The target was the toxin component of a toxin-antitoxin system from Campylobacterota, or possibly one domain of it.

Target sequence: MEKRVAHYNLQSIKDFISGGKYFITRTARVDYVNLGFDDDEVIEIIMSLVHQDLYKSMTTYSDNKIWQDVYHKRVNNLELYIKLQMTSEAIVISFKERT

Starting nanobody: QVQLQESGGGLVQAGGSLRLSCTTSGFKISNYNLSWFRQAPGEEREFVGAIPYSDGSTDYADSVKGRFTISRDNAKNTFYLQMNSLKTEDTAVYYCAKILISGDPREVENAKYWGQGTQVTVSS

Modelled complex:
Amino acid sequence: MEKRVAHYNLQSIKDFISGGKYFITRTARVDYVNLGFDDDEVIEIIMSLVHQDLYKSMTTYSDNKIWQDVYHKRVNNLELYIKLQMTSEAIVISFKERT
Amino acid sequence: QVQLQESGGGLVQAGGSLRLSCTTSGFKISNYNLSWFRQAPGEEREFVGAIPYSDGSTDYADSVKGRFTISRDNAKNTFYLQMNSLKTEDTAVYYCAKILISGDPREVENAKYWGQGTQVTVSS
């Protein structure tokens, strides 16, 4: 399922990240390291997101009760695809270059 | 991993020229602002010049403006410092650096990734 509005409140995601209650998936970390980002830069980019950066929200293929919010962000010459989820913590699901 | 390595340093007479190279891996140089810094014995690292990720203007310290030129070859993931009309005051270890996203390329604090440096010695 997909929708054009955020499933999670972006400020709530940012608050979890600021409080240290977040997790970065192995796939997301591999991808942004290959783009040349360090962890502090990734956090700074996520903290710079605004509502207008939202592309869509979508359910996972394996579980249609789990929503993930997709943001697009341009940083220098990089067009980024950032997928976020929130449970009891914020989860960076994807952090990669748009294809 | 992000890696930078300087090469091309050496001994040169005043008025001479040198070209330094910075070979990089672990990122595409087209996506970052990149800087050259230098450090003379007993001094702090000082800004020499920067090349933006965009097609914008290169930026130089006043002490090297008109003598030094920065260029890049994105296909080789390498950028360069051409140093002309060298002076004894240019004697230093030269470092290339990848500048953090949103960082001021003039500020040493925004250069988290550095090369090991290459010695340039200008004799009178």
């Amino acid at each position: 399922m997909e929708k054009r509005v955020a499933h999670y409140n972006l400020q709530s995601i940012k608050d979890f990240i600021s409080g240290g209650k977040y997790f970065i998936t192995r796939t997301a970390r591999v991808d942004y390291v290959n783009l040349g980002f360090d962890d502090d830069e990734v956090i700074e980019i996520i903290m710079s997101l605004v509502h207008q950066d939202l592309y869509k929200s979508m359910t996972t293929y394996s579980d249609n009760k789990i929503w993930q919010d997709v943001y697009h962000k341009r940083v220098n010459n990089l067009e980024l695809y950032i997928k976020l989820q929130m449970t009891s913590e914020a989860i960076v699901i994807s952090f990669k270059e748009r294809t | 991993q992000v890696q930078l390595q300087e090469s091309g340093g050496g001994l040169v007479q005043a008025g001479g020229s040198l070209r330094l190279s910075c070979t990089t891996s672990g990122f595409k140089i087209s996506n970052y602002n990149l800087s050259w810094f230098r450090q003379a014995p007993g001094e702090e690292r000082e800004f020499v010049g920067a090349i933006p990720y965009s097609d914008g203007s290169t930026d130089y310290a006043d002490s090297v403006k008109g003598r030094f030129t920065i260029s890049r070859d994105n296909a080789k993931n390498t950028f360069y410092l051409q140093m002309n009309s060298l002076k004894t005051e240019d004697t230093a270890v030269y470092y290339c650096a990848k500048i953090l996203i949103s960082g001021d390329p003039r500020e040493v604090e925004n250069a988290k990734y550095w090369g090991q440096g290459t010695q340039v010695t200008v004799s009178s």

The site on the target combined an acidic stretch (Asp38, Asp40, Glu41, Glu44), nonpolar residues (Leu35, Phe37, Ile45, Val75, Leu78), and loops carrying Gly36, Asn76 and Asn77. The structures and binding effects described here, however plausible, were computed rather than measured. All substitutions were in the binder, and each candidate was built from and compared with the best design so far.

The first candidate changed Tyr32 to Phe, Tyr53 to Phe and Val108 to Pro. Tyr32, in CDR1, had hydrogen-bonded to the target backbone at Leu35 and Gly36. Tyr53, in CDR2, had rested against target Asn76 and Asn77, while Val108, in CDR3, had no lasting contact. Predicted binding improved, and all three were kept. Phe32 lay against target Gly36 and Phe37, Phe53 preserved the earlier contacts, and Pro108 stayed out of the interface. Binder Ser102 gained a hydrogen bond to target Glu44. No single substitution could be credited.

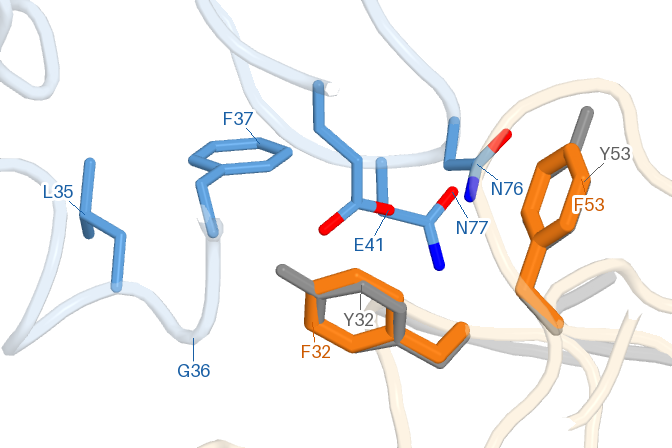
Tyr32 to Phe and Tyr53 to Phe near target Gly36, Phe37, Asn76 and Asn77, with old side chains gray, new ones orange and target residues blue. The close-ups each come from a single predicted structure, whose polar contacts are dashed; the text follows the consensus of the predictions, so the two can differ.

Next came Phe53 to Thr, Lys98 to Leu and Lys112 to Ser. Phe53 had touched the target's two loop asparagines, and the CDR3 lysines had formed salt bridges, Lys98 with target Glu41 and Lys112 with Asp38 and Asp40. The set was predicted to be strongly affinity-reducing. No reliable pose emerged, plausibly because positive charge had been removed opposite an acidic surface.

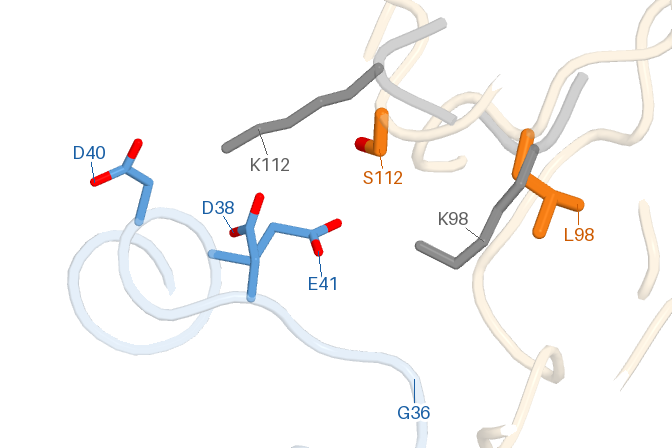
Lys112 to Ser and Lys98 to Leu, overlaid on the earlier pose beside target Asp38, Asp40 and Glu41.

Phe53 to Trp was paired with Ile101 to Asp, replacing a CDR3 side chain nestled against target Phe37, Glu41 and Val75. This binder was expected to grip far worse and could not be placed with confidence. A carboxylate probably suited neither the nonpolar neighbours nor the glutamate.

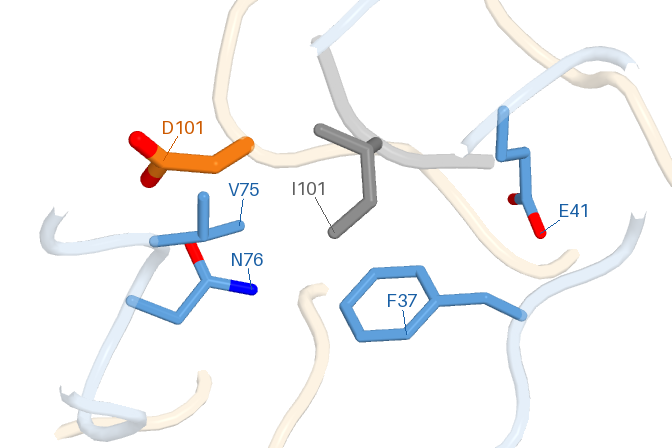
Ile101 to Asp near target Phe37, Glu41 and Val75.

Phe53 to Gln, alone, replaced the ring lying against target Asn76 and Asn77. It made the modelled nanobody bind worse. Glutamine hydrogen-bonded to both asparagines, suggesting that extra polar contacts did not repay the loss of an aromatic face.

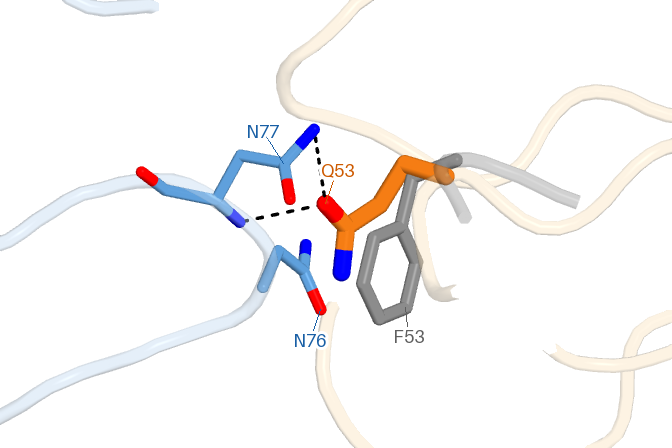
Phe53 to Gln beside target Asn76 and Asn77.

Phe53 to Gln then appeared with Phe27 to Ile and Asn31 to Val, both in CDR1. Phe27 had grazed target Leu35 and Gly36; Asn31 had touched target Leu78 and bonded through its backbone to Asn76. Predicted recognition was far poorer. With no dependable pose, the cause remained unclear.

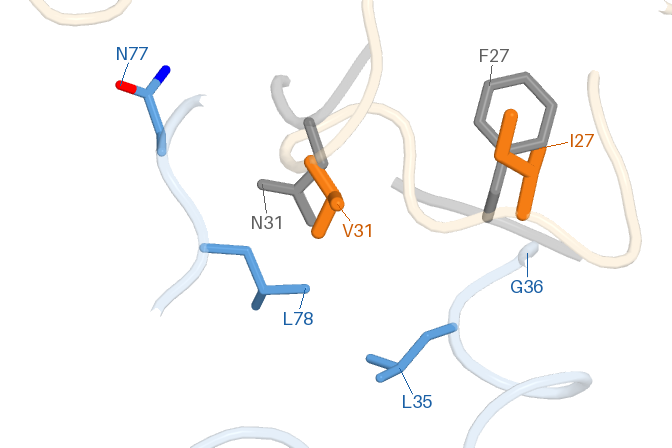
Asn31 to Val and Phe27 to Ile near target Leu35, Gly36 and Leu78.

Another candidate combined Ser30 to Gln, in CDR1, with Phe53 to Tyr. Both old residues had made backbone hydrogen bonds to target Asn77. Binding, as computed, improved, and both substitutions were carried forward. The two bonds persisted, and Tyr53 leaned only on target Asn76, so the contacts did not explain the gain.

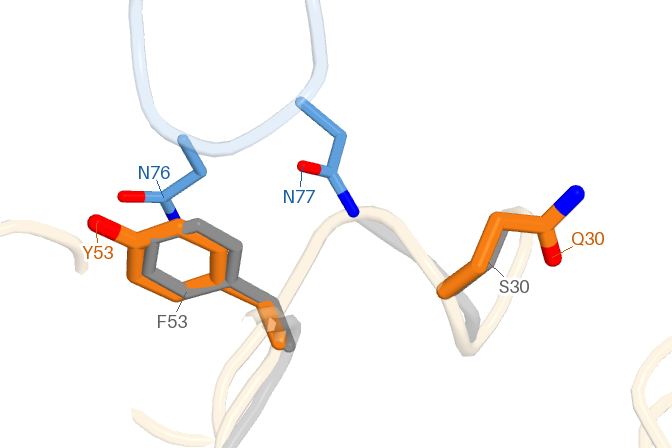
Phe53 to Tyr and Ser30 to Gln beside target Asn76 and Asn77.

Gln30 to Ser came with Ile101 to Pro. Ile101 had contacted target Phe37, Glu41, Glu44, Ile45 and Val75, with a backbone hydrogen bond to Glu41. Predicted binding suffered badly. Ser30 retained the bond to target Asn77, but Pro101 lost the Glu41 bond and reached neither Glu44 nor Ile45. Proline has no backbone NH to donate, which may have outweighed contacts gained elsewhere.

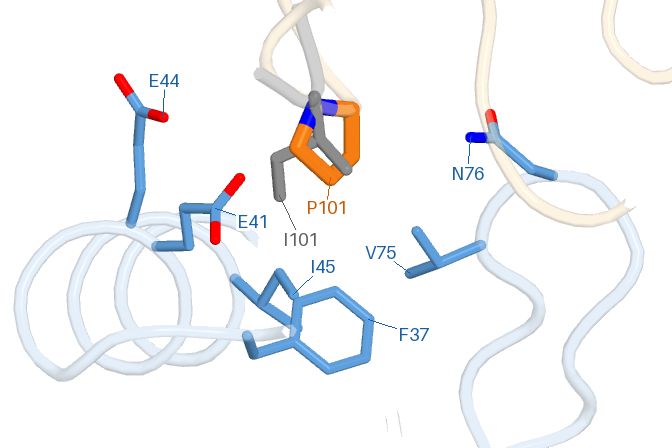
Ile101 to Pro among target Phe37, Glu41, Glu44, Ile45 and Val75.

Phe32 to Leu exchanged the ring covering target Gly36 and Phe37 for a branched side chain. The prediction classed it as sharply affinity-reducing. No convincing pose remained, suggesting that hydrophobicity without a broad, flat ring was insufficient here.

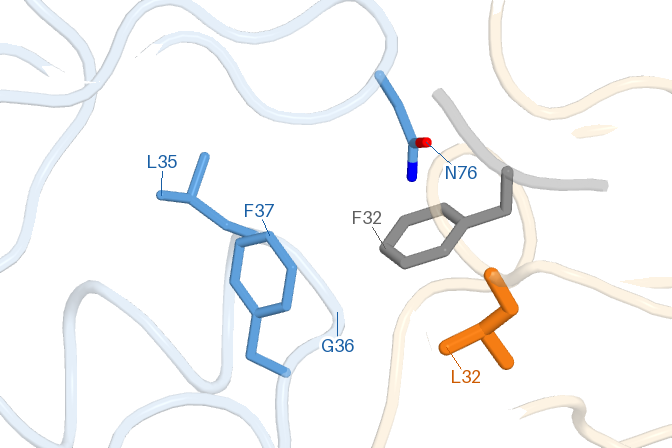
Phe32 to Leu near target Gly36 and Phe37.

Tyr53 to Trp was tried with Ser102 to Leu, in CDR3. Tyr53 had touched target Asn76 and bonded to Asn77, and Ser102 had bonded to target Glu44. The modelled grip was much weaker. Trp53 gained a hydrogen bond to Asn76 but lost the backbone bond to Asn77, while Leu102, lacking a hydroxyl, only brushed Glu44. Either change could have been responsible.

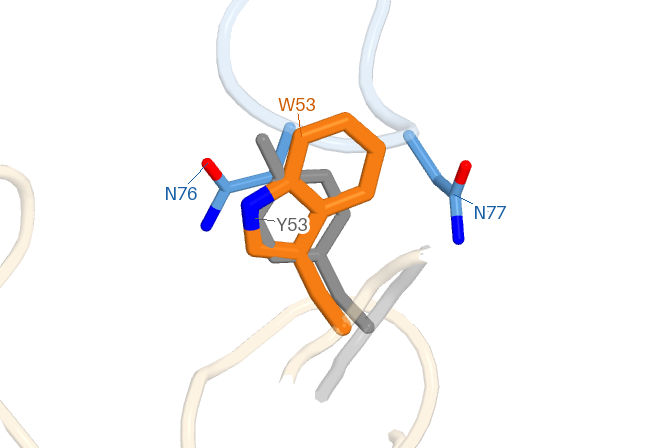
Tyr53 to Trp beside target Asn76 and Asn77.

Phe32 to His altered the ring against target Gly36 and Phe37. This made the nanobody bind far worse in the prediction. His32 kept both contacts and added a hydrogen bond to the backbone of target Leu35, so the patch seemed to prefer a larger, less polar ring.

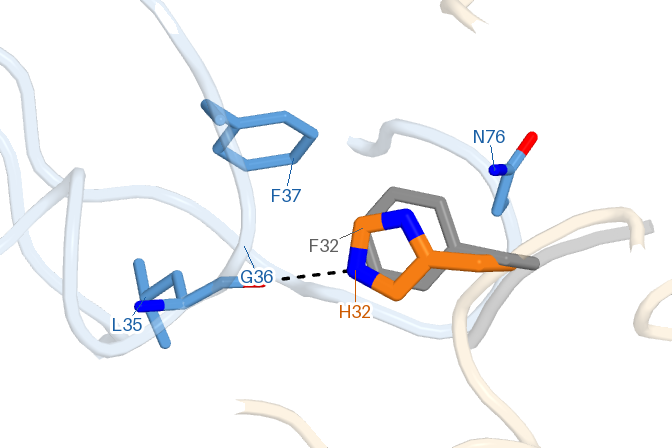
Phe32 to His near target Leu35, Gly36 and Phe37.

Tyr53 to Asn, Ile101 to Tyr and Lys112 to Asn replaced residues that had met, respectively, the target's asparagine loop, its Phe37 and Val75 patch, and its Asp38. Computed recognition was much poorer, and no trustworthy pose was found. A lost ring, crowding or a lost salt bridge could each have contributed.

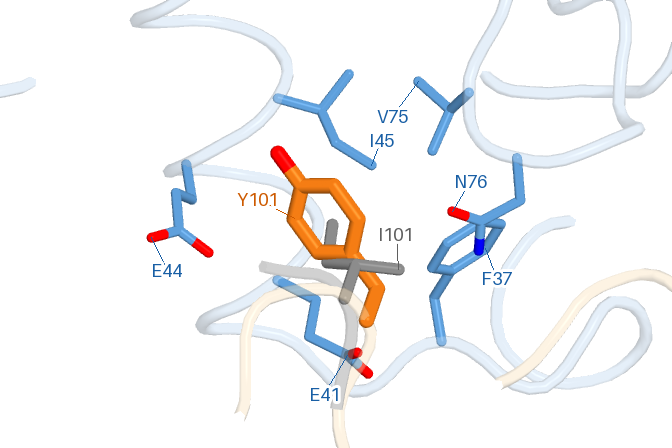
Ile101 to Tyr among target Phe37, Glu41, Ile45 and Val75.

Gln30 to Ser was then combined with Phe32 to His, at positions that had contacted target Asn77 and the Gly36 loop, respectively. Expected binding was greatly reduced. His32 again bonded to target Leu35 and Ser30 held Asn77, but binder Tyr53 lost its backbone bond. Histidine had been costly alone and probably accounted for much of this.

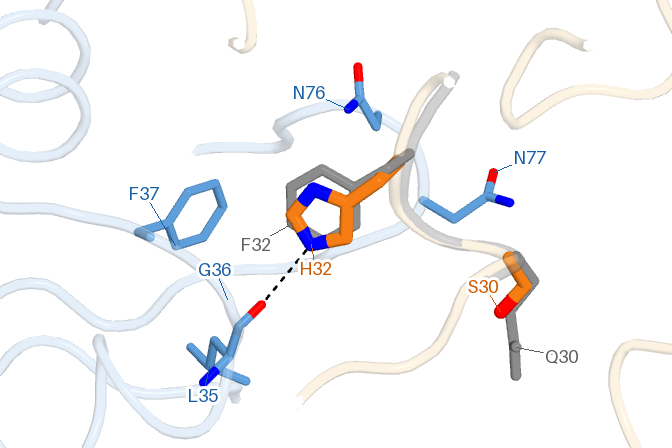
Phe32 to His and Gln30 to Ser near target Leu35, Gly36, Phe37 and Asn77.

Leu100 to Arg changed a CDR3 residue resting on target Glu41. Predicted binding improved, making this the best design so far. Arg100 kept that contact and added a salt bridge to target Glu44. Its long side chain apparently preserved packing while delivering positive charge to the acidic helix.

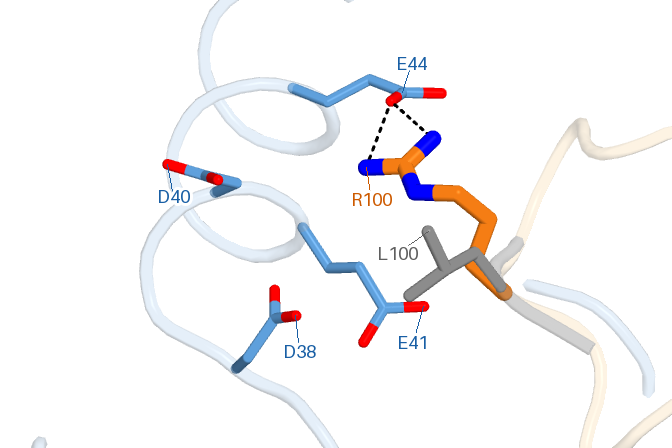
Leu100 to Arg facing target Asp38, Asp40, Glu41 and Glu44.

Leu34 to Met, at a CDR1 position without lasting target contact, joined Tyr53 to Trp and Ser102 to Leu, whose predecessors had bonded to target Asn77 and Glu44. The combination was computed to be heavily affinity-reducing. Met34 stayed uninvolved and Trp53 kept its backbone bond this time. Leu102 touched Glu44 without a hydrogen bond, making the missing serine hydroxyl a plausible, though unisolated, cause.

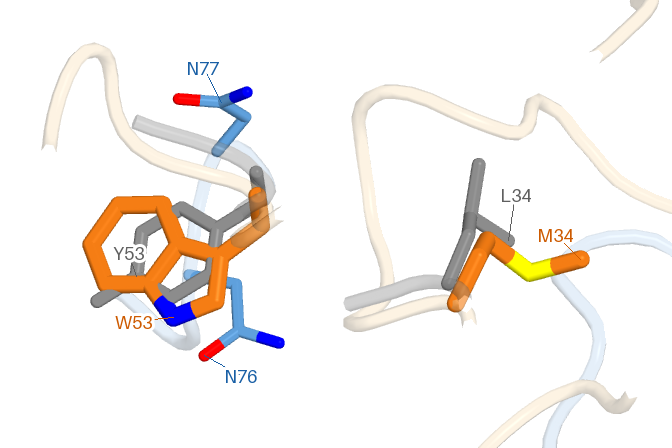
Tyr53 to Trp and Leu34 to Met, with target Asn76 and Asn77.

Tyr53 to Trp with Ile101 to Pro changed residues facing the target's asparagine loop and nonpolar patch. This binder was predicted to hold the target far less well. Both positions lost their backbone hydrogen bonds, as did binder Gln30, and proline again fell short of target Glu44 and Ile45. These losses probably added up.

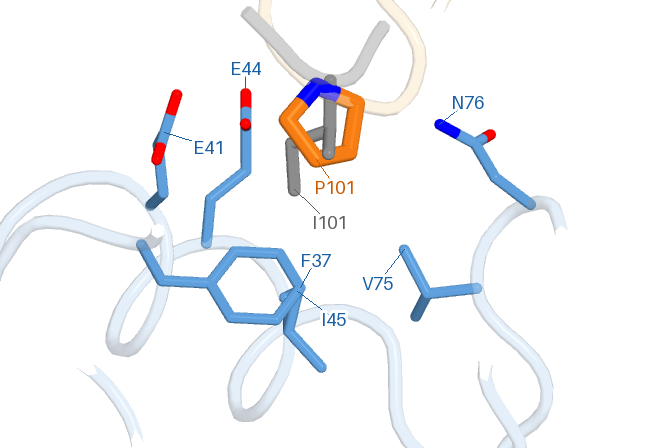
Ile101 to Pro near target Phe37, Glu41, Glu44, Ile45 and Val75.

Tyr53 to Trp, beside target Asn76, was also paired with Arg100 to Phe, replacing the salt-bridge partner of target Glu44. The pair made the modelled nanobody bind worse. Trp53 hydrogen-bonded to Asn76, and Phe100 spread across target Asp40, Glu41 and Glu44. A neutral ring likely suited those acids less than arginine, though tryptophan may have shared the cost.

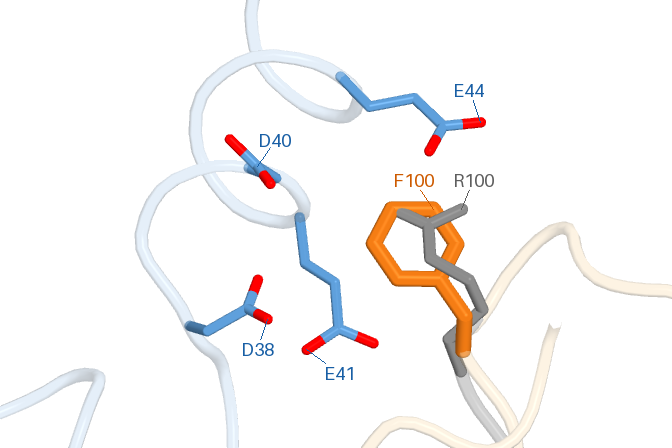
Arg100 to Phe facing target Asp40, Glu41 and Glu44.

The best design overall carried Ser30 to Gln, Tyr32 to Phe, Leu100 to Arg and Val108 to Pro, with Tyr53 restored. It was predicted to bind far better than the start, in a confidently modelled interface.

Final sequence: QVQLQESGGGLVQAGGSLRLSCTTSGFKIQNFNLSWFRQAPGEEREFVGAIPYSDGSTDYADSVKGRFTISRDNAKNTFYLQMNSLKTEDTAVYYCAKIRISGDPREPENAKYWGQGTQVTVSS

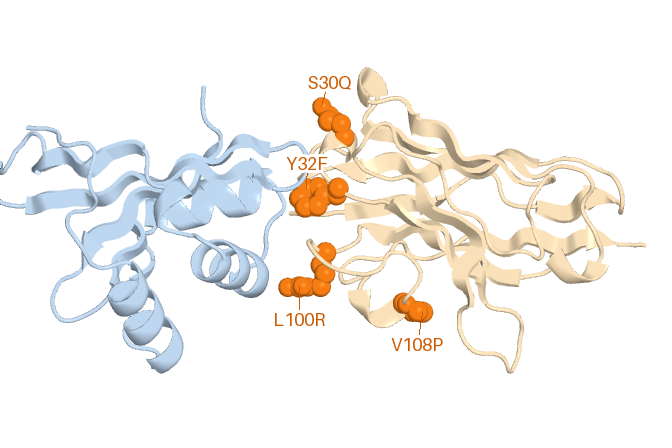
The final complex, with the target pale blue, the binder pale orange and side chains differing from the start as orange spheres.

Against this target, the predictions favored a CDR3 that met the acidic stretch with positive charges and hydrogen-bond donors: Lys98, Arg100, Ser102 and Lys112, of which only Arg100 was tested alone. They also favored nonpolar Ile101 against target Phe37, Ile45 and Val75, its backbone free to bond to Glu41. In the other binder loops, they favored Phe32 over target Gly36 and Phe37, and Tyr or Phe at position 53, with the backbones of positions 30, 31 and 53 holding the target's asparagine loop. They disfavored Leu or His at 32 and Gln at 53, even where hydrogen bonds were added, along with combinations that removed the lysines, replaced Ile101 or Ser102, or put Trp at 53.